# Designing a nanobody against an Lrp/AsnC family transcriptional regulator

The target is an Lrp/AsnC family transcriptional regulator from the TACK group.

Target sequence: MYALTVKAYVLIQVTPGKTDEILEQLVKIQGVKQASPVTGRYDIIAYVEAESIADLGRIVTRSIRAISGVLSTETAVVISS

Starting nanobody, numbered sequentially along the chain: QVQLVESGGGLVQAGGSLRLSCGASGTISSIYFWGWYRQASGKQRELVASIFSYGKTDYADSVKGRFTISRDNAKNTVYLQMNSLKPEDTAVYYCKAVLDDRGIYNHYWGQGTQVTVSS

Structure prediction before any mutation:
Amino acid sequence: MYALTVKAYVLIQVTPGKTDEILEQLVKIQGVKQASPVTGRYDIIAYVEAESIADLGRIVTRSIRAISGVLSTETAVVISS
Amino acid sequence: QVQLVESGGGLVQAGGSLRLSCGASGTISSIYFWGWYRQASGKQRELVASIFSYGKTDYADSVKGRFTISRDNAKNTVYLQMNSLKPEDTAVYYCKAVLDDRGIYNHYWGQGTQVTVSS
């Protein structure tokens, strides 16, 4: 499989009442292609594309998790045929 | 699909001004966010100016007081007025739009326009 892009959903829990503020920061992140506030266990689901698994890790840890009010993230790498 | 096209780049002497434009075309839902980013050779792409649908603007410290972001909602267009340009402003400038399609925020990028500031 070629490593030109790695695709993942990042499932984000946020401090109550901070969803809009965190969405504002998420839209600034280069690798985030889509983000949606959602109901349920998570508060935001972001779709991320990265050049490699290492780049995906940097986006999650250095960009997404660095946003004040992000409590946790779970990353689900897309399995495509 | 949405396409973003930047224009207005070029060569300018230090101290000069340029105005960049970026127009969105295609199926345009509600535009939530416009951003101007730049990438100098050998560096990572950085956000220089942004404007949200509700009017909030943000600027990188390196451009505050010199650059101004504005928009024309009727034309689905964003602008970057760049004054007092410095050689360190030399970069490819990229436009980004985030569209709110009924709660799904889709991100789109332009292809970039070169800005070169000579000393």
């Amino acid at each position: 499989m070629y490593a030109l892009t790695v695709k993942a959903y990042v499932l984000i829990q946020v401090t109550p009442g901070k969803t809009d503020e965190i969405l504002e920061q998420l839209v600034k992140i280069q690798g985030v292609k889509q983000a949606s506030p959602v109901t349920g266990r998570y508060d935001i689901i972001a779709y991320v594309e990265a050049e490699s698994i290492a780049d995906l890790g940097r986006i999650v840890t250095r960009s997404i998790r660095a946003i004040s009010g992000v409590l946790s993230t779970e990353t689900a790498v897309v399995i495509s045929s | 699909q949405v396409q973003l096209v930047e224009s207005g780049g070029g060569l300018v002497q230090a101290g000069g001004s340029l105005r960049l434009s970026c127009g969105a075309s295609g199926t345009i839902s509600s535009i939530y966010f416009w951003g101007w980013y730049r990438q100098a050779s050998g560096k990572q792409r950085e956000l220089v100016a942004s404007i949200f649908s509700y009017g909030k603007t943000d600027y990188a410290d390196s451009v505050k007081g010199r650059f101004t972001i504005s928009r024309d909602n009727a034309k689905n267009t964003v602008y970057l007025q760049m004054n007092s340009l410095k050689p360190e402003d030399t970069a490819v400038y990229y436009c980004k739009a985030v569209l709110d399609d009924r709660g799904i925020y889709n991100h789109y990028w332009g292809q970039g326009t070169q800005v070169t500031v000579s000393s």

All structures and outcomes here are computed predictions, not laboratory measurements.

## Step 1: Y54F + D58E

If Y54F + D58E were the only difference from the starting nanobody, would predicted binding remain the same? No, it would increase greatly.

Both swaps lie in the binder's CDR2. Tyr54 rests against the target's helical Glu24 and hydrogen-bonds to it; Phe54, lacking the hydroxyl, keeps only the packing. Glu58 reaches one carbon farther than Asp58 and preserves the salt bridge to target Lys28. The contacts do not explain the gain, and this step cannot assign it to either swap. The variant becomes the working design.

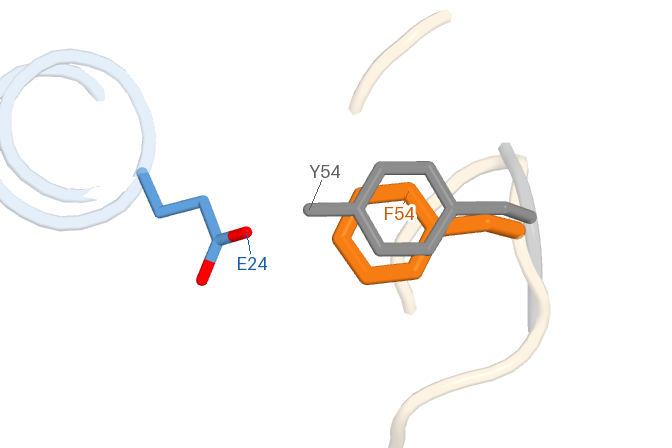
Y54F beside target Glu24, with the old side chain in gray, the new one in orange and the target in blue. In every panel, a dashed line is a polar contact in that particular model; only those that persist from model to model count as bonds in the text.

## Step 2: F52Y + F54W

What happens to binding in the F52Y + F54W variant? It is predicted to go up.

In CDR2, Phe52 lies against the target's Glu24, Val27 and Lys28. Tyr52 gives up Lys28 but adds a hydrogen bond to the Glu24 backbone. Trp54 meets Glu24 as Phe54 did, with a broader ring. Either the new bond or the larger surface could be responsible. Both swaps join the working design.

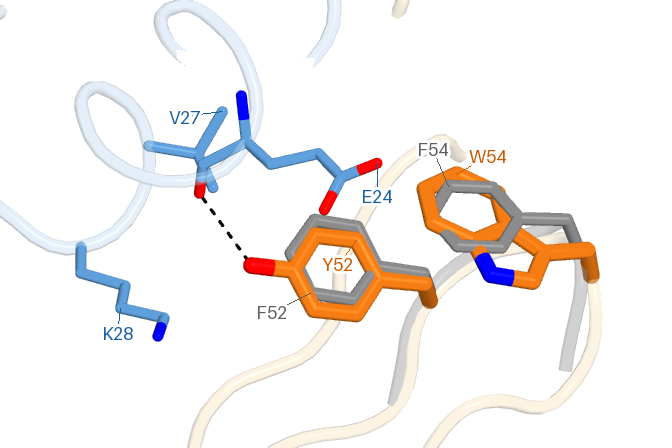
F52Y + F54W with target Glu24, Val27 and Lys28.

## Step 3: H107S

Is H107S bad news for predicted binding? No, it is good news.

The binder's His107, in CDR3, hydrogen-bonds to the backbone of target Val32 and pairs backbone to backbone with Lys33. Ser107 keeps these bonds and still touches Lys33, but sheds the ring's packing against Val27 and Val32. Binder Tyr52 also loses touch with Val27. Since less contact gives a better result, a small side chain may let the backbones pair more comfortably. Ser107 is carried forward.

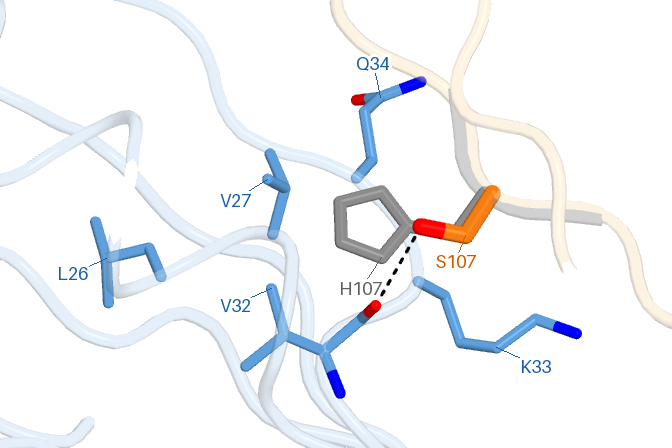
H107S among target Leu26, Val27, Val32, Lys33 and Gln34.

## Step 4: E58D

What does E58D do to predicted affinity for the target? It leaves it about where it was.

Asp58 forms the same salt bridge with target Lys28 as Glu58, and binder Tyr52 picks up contact with that lysine. A flexible lysine can presumably reach either acid. This hints that Y54F drove the gain in step 1, although the surrounding residues have since changed. The working design keeps Glu58.

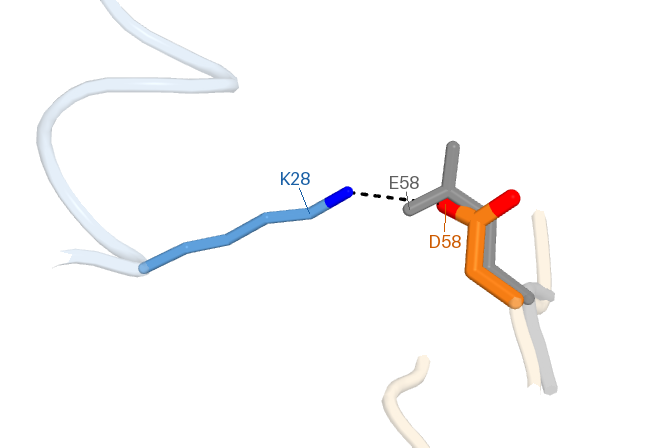
E58D opposite target Lys28.

## Step 5: Y52F

With Y52F as the only difference from the working design, would predicted binding remain the same? Yes, roughly the same.

Removing the hydroxyl costs the hydrogen bond to the target's Glu24 backbone, but Phe52 still leans on Glu24 and now touches Lys28. The ring seems to matter more than the hydroxyl, which makes Trp54 the likelier source of the gain in step 2. Tyr52 stays.

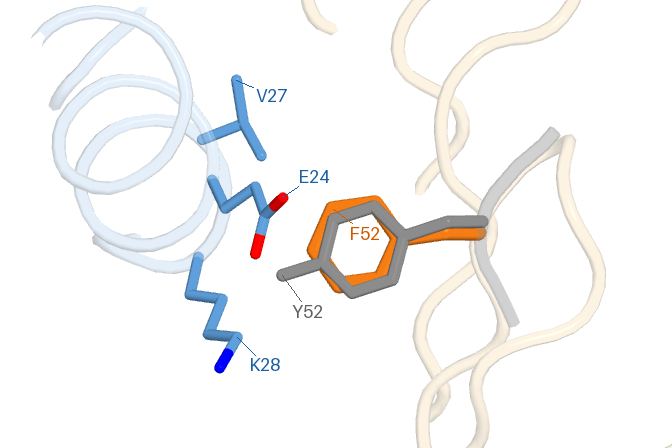
Y52F with target Glu24, Val27 and Lys28.

## Step 6: K96E + I104D

What happens to binding with K96E + I104D? It is predicted to fall steeply.

In the working design's CDR3, Lys96 hydrogen-bonds to the backbone of target Val27 and Ile29, and Ile104 lies against Gln34. The variant cannot be placed reliably on the target, so its contacts are unknown. Chemically, glutamate cannot donate to backbone carbonyls as lysine does, and aspartate replaces a greasy surface with a charge. Either could be costly, and neither is kept.

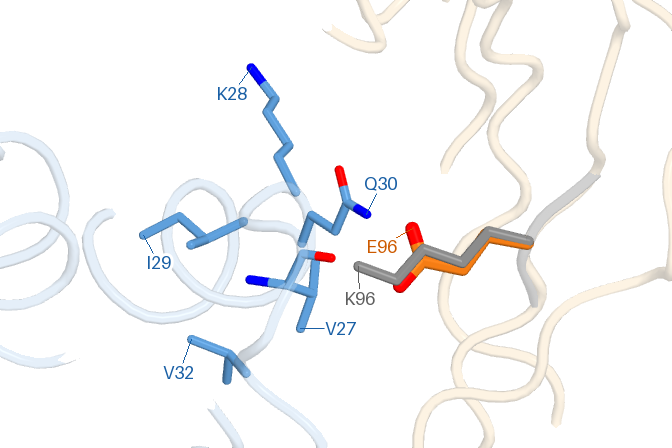
K96E, laid onto the working design's pose, near target Val27, Lys28, Ile29, Gln30 and Val32.

## Step 7: Y32H + Y105N

Is Y32H + Y105N bad news for binding? Yes, the prediction is much worse.

The binder's Tyr32, in CDR1, covers target Leu23 and Val27. Tyr105, in CDR3, covers Leu23, Ala35 and Pro37 and pairs with the Ala35 backbone. The variant's placement is too uncertain to read contacts from. Smaller, more polar side chains would plausibly cover this hydrophobic patch poorly, though their separate effects are unknown. Both tyrosines stay.

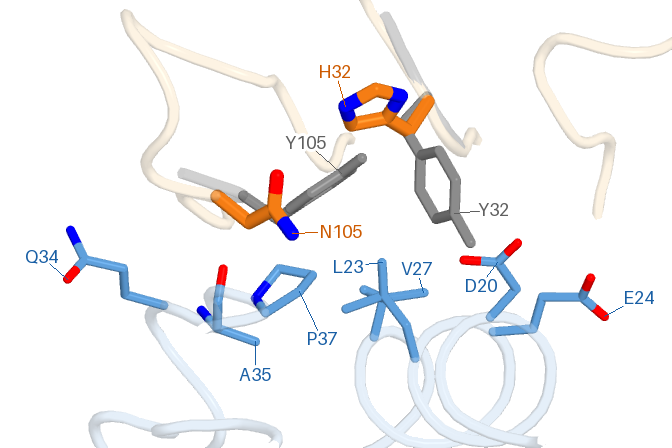
Y32H + Y105N, laid onto the working design's pose, around target Leu23, Val27, Ala35 and Pro37.

## Step 8: G103M + I104Y

What does G103M + I104Y do to predicted affinity? It reduces it sharply.

Gly103 in CDR3 only grazes the target strand from Ala35 to Pro37. Met103 makes a backbone hydrogen bond to Ser36, while Tyr104 retains the contact with Gln34, which binder Asn106 now also leans on. However, binder Tyr105 loses its packing against Ala35 and Pro37. The added bulk, or the loss of glycine's flexibility, may shift the loop and unseat that ring. The pair is dropped.

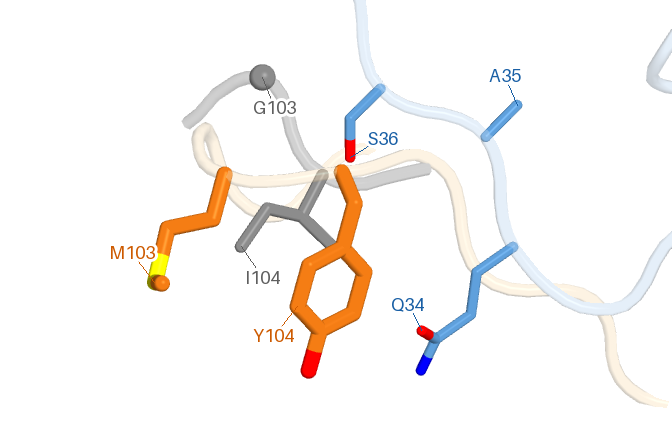
G103M + I104Y along target Gln34, Ala35 and Ser36.

## Step 9: W54N

If W54N were the only change, would predicted binding remain the same? No, it would decrease.

Trp54 rests on target Glu24, whereas Asn54 makes no lasting contact. Nearby binder residues adjust: Tyr52 trades its bond to the Glu24 backbone for one to Lys28, Tyr32 touches Glu24, and Phe33 loses Val27. This single swap supports the idea that position 54 needs a large ring to cover the glutamate's carbon chain. Trp54 is retained.

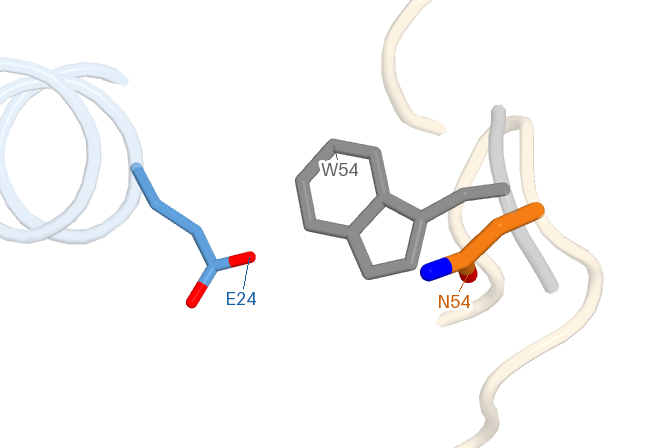
W54N beside target Glu24.

## Step 10: Y32K + Y105F

What happens to binding in the Y32K + Y105F variant? It is expected to drop a long way.

The tyrosines over the target's Leu23 patch change again, and no dependable binding arrangement emerges. Phe105 preserves the ring, while Lys32 brings a charge to where Tyr32 met Leu23 and Val27. That makes Lys32 the more natural suspect, but a role for the Tyr105 hydroxyl cannot be excluded. The working design is unchanged.

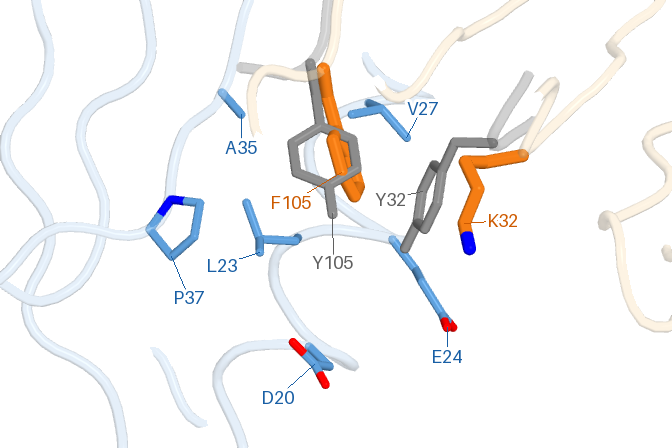
Y32K + Y105F near target Leu23, Val27, Ala35 and Pro37.

## Step 11: Y52G + N106D

Is Y52G + N106D bad news for predicted binding? Yes, it weakens it.

Gly52 has no side chain to replace the tyrosine's hold on target Glu24. Binder Trp54 loses Glu24 too, although Tyr32 moves into contact with it. In CDR3, Asp106 keeps the hydrogen bond that Asn106 made to target Gln34 and adds some packing. The contacts point toward the missing ring, but the new charge could also contribute. Neither swap is adopted.

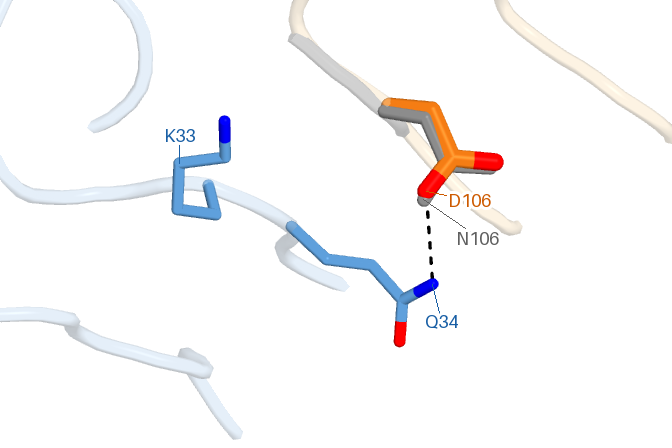
N106D with target Lys33 and Gln34.

## Step 12: Y52F + E58D

What does Y52F + E58D do to predicted affinity? It leaves it essentially alone.

Phe52 gives up the backbone hydrogen bond and spreads across target Glu24, Val27 and Lys28, while Asp58 maintains the salt bridge to Lys28. Each swap is neutral alone, and so is the combination, probably because a ring and an acid remain in place. The working design keeps Tyr52 and Glu58.

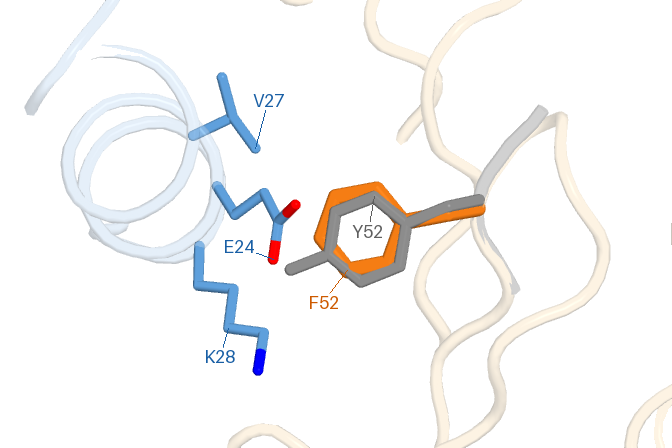
Y52F against target Glu24, Val27 and Lys28.

## Step 13: E58Q

If E58Q were the only difference, would predicted binding remain the same? Yes, it would hardly move.

Glutamine has nearly the shape of glutamate but no charge, so the salt bridge to target Lys28 becomes a hydrogen bond. A polar partner appears sufficient here, perhaps because water weakens the advantage of a charge pair. With nothing gained, Glu58 stays.

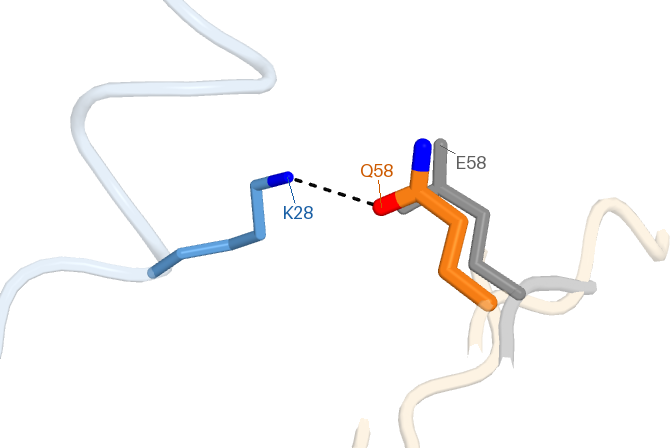
E58Q opposite target Lys28.

## Step 14: F33H + N106M

What happens to binding with F33H + N106M? It is predicted to go down.

Phe33 in CDR1 touches target Val27 and Lys28; the smaller, more polar His33 reaches only Val27. Met106 lies against target Gln34 but cannot reproduce the hydrogen bond of Asn106. Binder Lys96 also loses its bond to the Ile29 backbone. Any of these losses could matter, and both swaps are set aside.

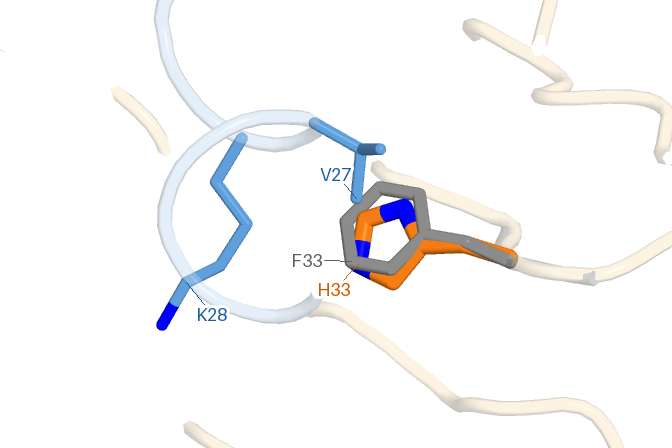
F33H beside target Val27 and Lys28.

## Step 15: K96Y + I104T

Is K96Y + I104T bad news for binding? Yes, a large loss is predicted.

Tyr96 still hydrogen-bonds to the target's Val27 backbone but misses Ile29. Thr104 keeps the Gln34 contact and adds a bond to Ser36. Elsewhere, binder Phe33 loses Val27 and framework Leu47 loses Lys28, while Tyr52 finds new hydrogen bonds and Tyr105 touches Val27. A rigid ring may fit poorly where lysine's slender chain bridged the backbone groups, though Thr104 could share the blame. The pair is discarded.

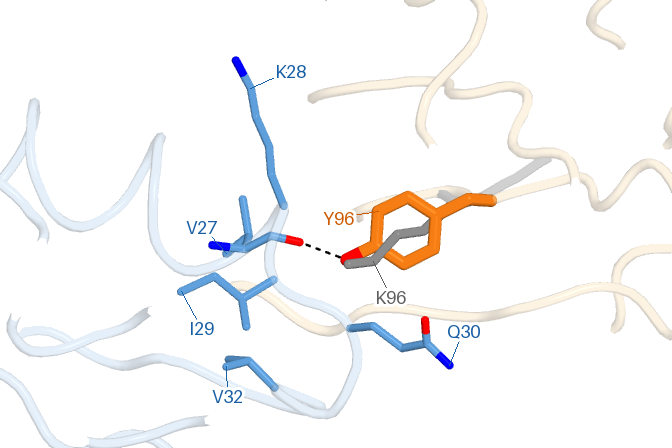
K96Y near target Val27, Lys28, Ile29, Gln30 and Val32.

## Step 16: Y52F + K56S

What does Y52F + K56S do to predicted affinity? It changes it very little.

Phe52 again trades the tyrosine's hydrogen bond for wider contact with target Glu24, Val27 and Lys28. Ser56, in CDR2, is short and uncharged, so the salt bridge from Lys56 to target Glu24 disappears. Because Y52F is neutral alone, that bridge appears to contribute little. The working design stands.

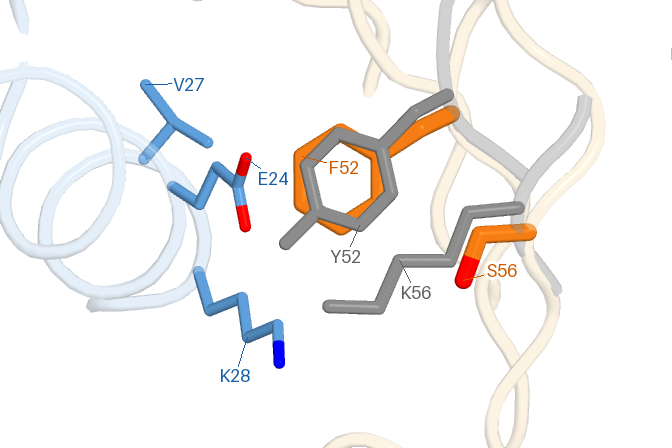
Y52F + K56S with target Glu24, Val27 and Lys28.

## Step 17: I104N + S107D

If I104N + S107D were the only difference, would predicted binding remain the same? No, it would decrease greatly.

Asn104 exchanges the packing against target Gln34 for a hydrogen bond to Ser36. Asp107 keeps the backbone pairing with target Lys33 and adds a salt bridge to it, but loses the bond to the Val32 backbone. Binder Lys96 lets go of Ile29, and framework Trp109 of Gln30. The new polar contacts apparently cannot repay these losses, whichever swap causes them. Neither is kept.

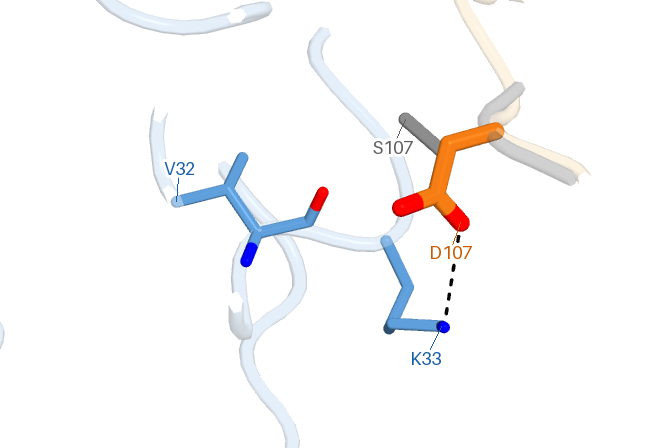
S107D with target Val32 and Lys33.

## The best design and what the target favors

The best design is the one from step 3. It carries F52Y + Y54W + D58E + H107S, has a confidently modelled interface and is predicted to bind far better than the starting nanobody.

Final sequence: QVQLVESGGGLVQAGGSLRLSCGASGTISSIYFWGWYRQASGKQRELVASIYSWGKTEYADSVKGRFTISRDNAKNTVYLQMNSLKPEDTAVYYCKAVLDDRGIYNSYWGQGTQVTVSS

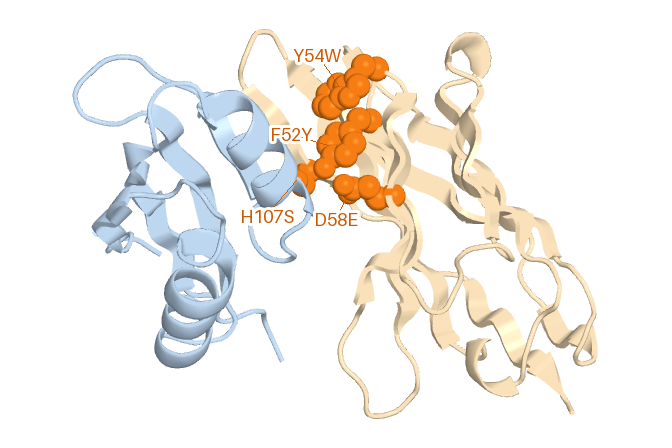
The final complex, with the target in pale blue, the binder in pale orange and the side chains that differ from the start as orange spheres.

Along the target's helix, the predictions favor aromatic cover. Binder position 54 does best with a large ring against Glu24, and position 52 accepts tyrosine or phenylalanine. Tyr32, Phe33 and Tyr105 cover the patch formed by target Leu23, Val27, Ala35 and Pro37 and are worth preserving, although they were changed only in pairs of swaps.

At the adjoining loop and strand, the predictions favor keeping CDR3 bonded to the target backbone: Lys96 to Val27 and Ile29, a small Ser107 to Val32 and Lys33, and Tyr105 to Ala35. Ile104 and Asn106 sit against target Gln34. Every variant replacing Ile104 fares far worse, but each carries another swap, so its importance is unproven.

The CDR2 salt bridges look less important. Position 58 accepts glutamate, aspartate or glutamine opposite target Lys28, and Lys56 seems dispensable. The predictions argue against shrinking the aromatic side chains, crowding the CDR3 loop, or pursuing a new salt bridge or hydrogen bond at the expense of existing packing and backbone bonds.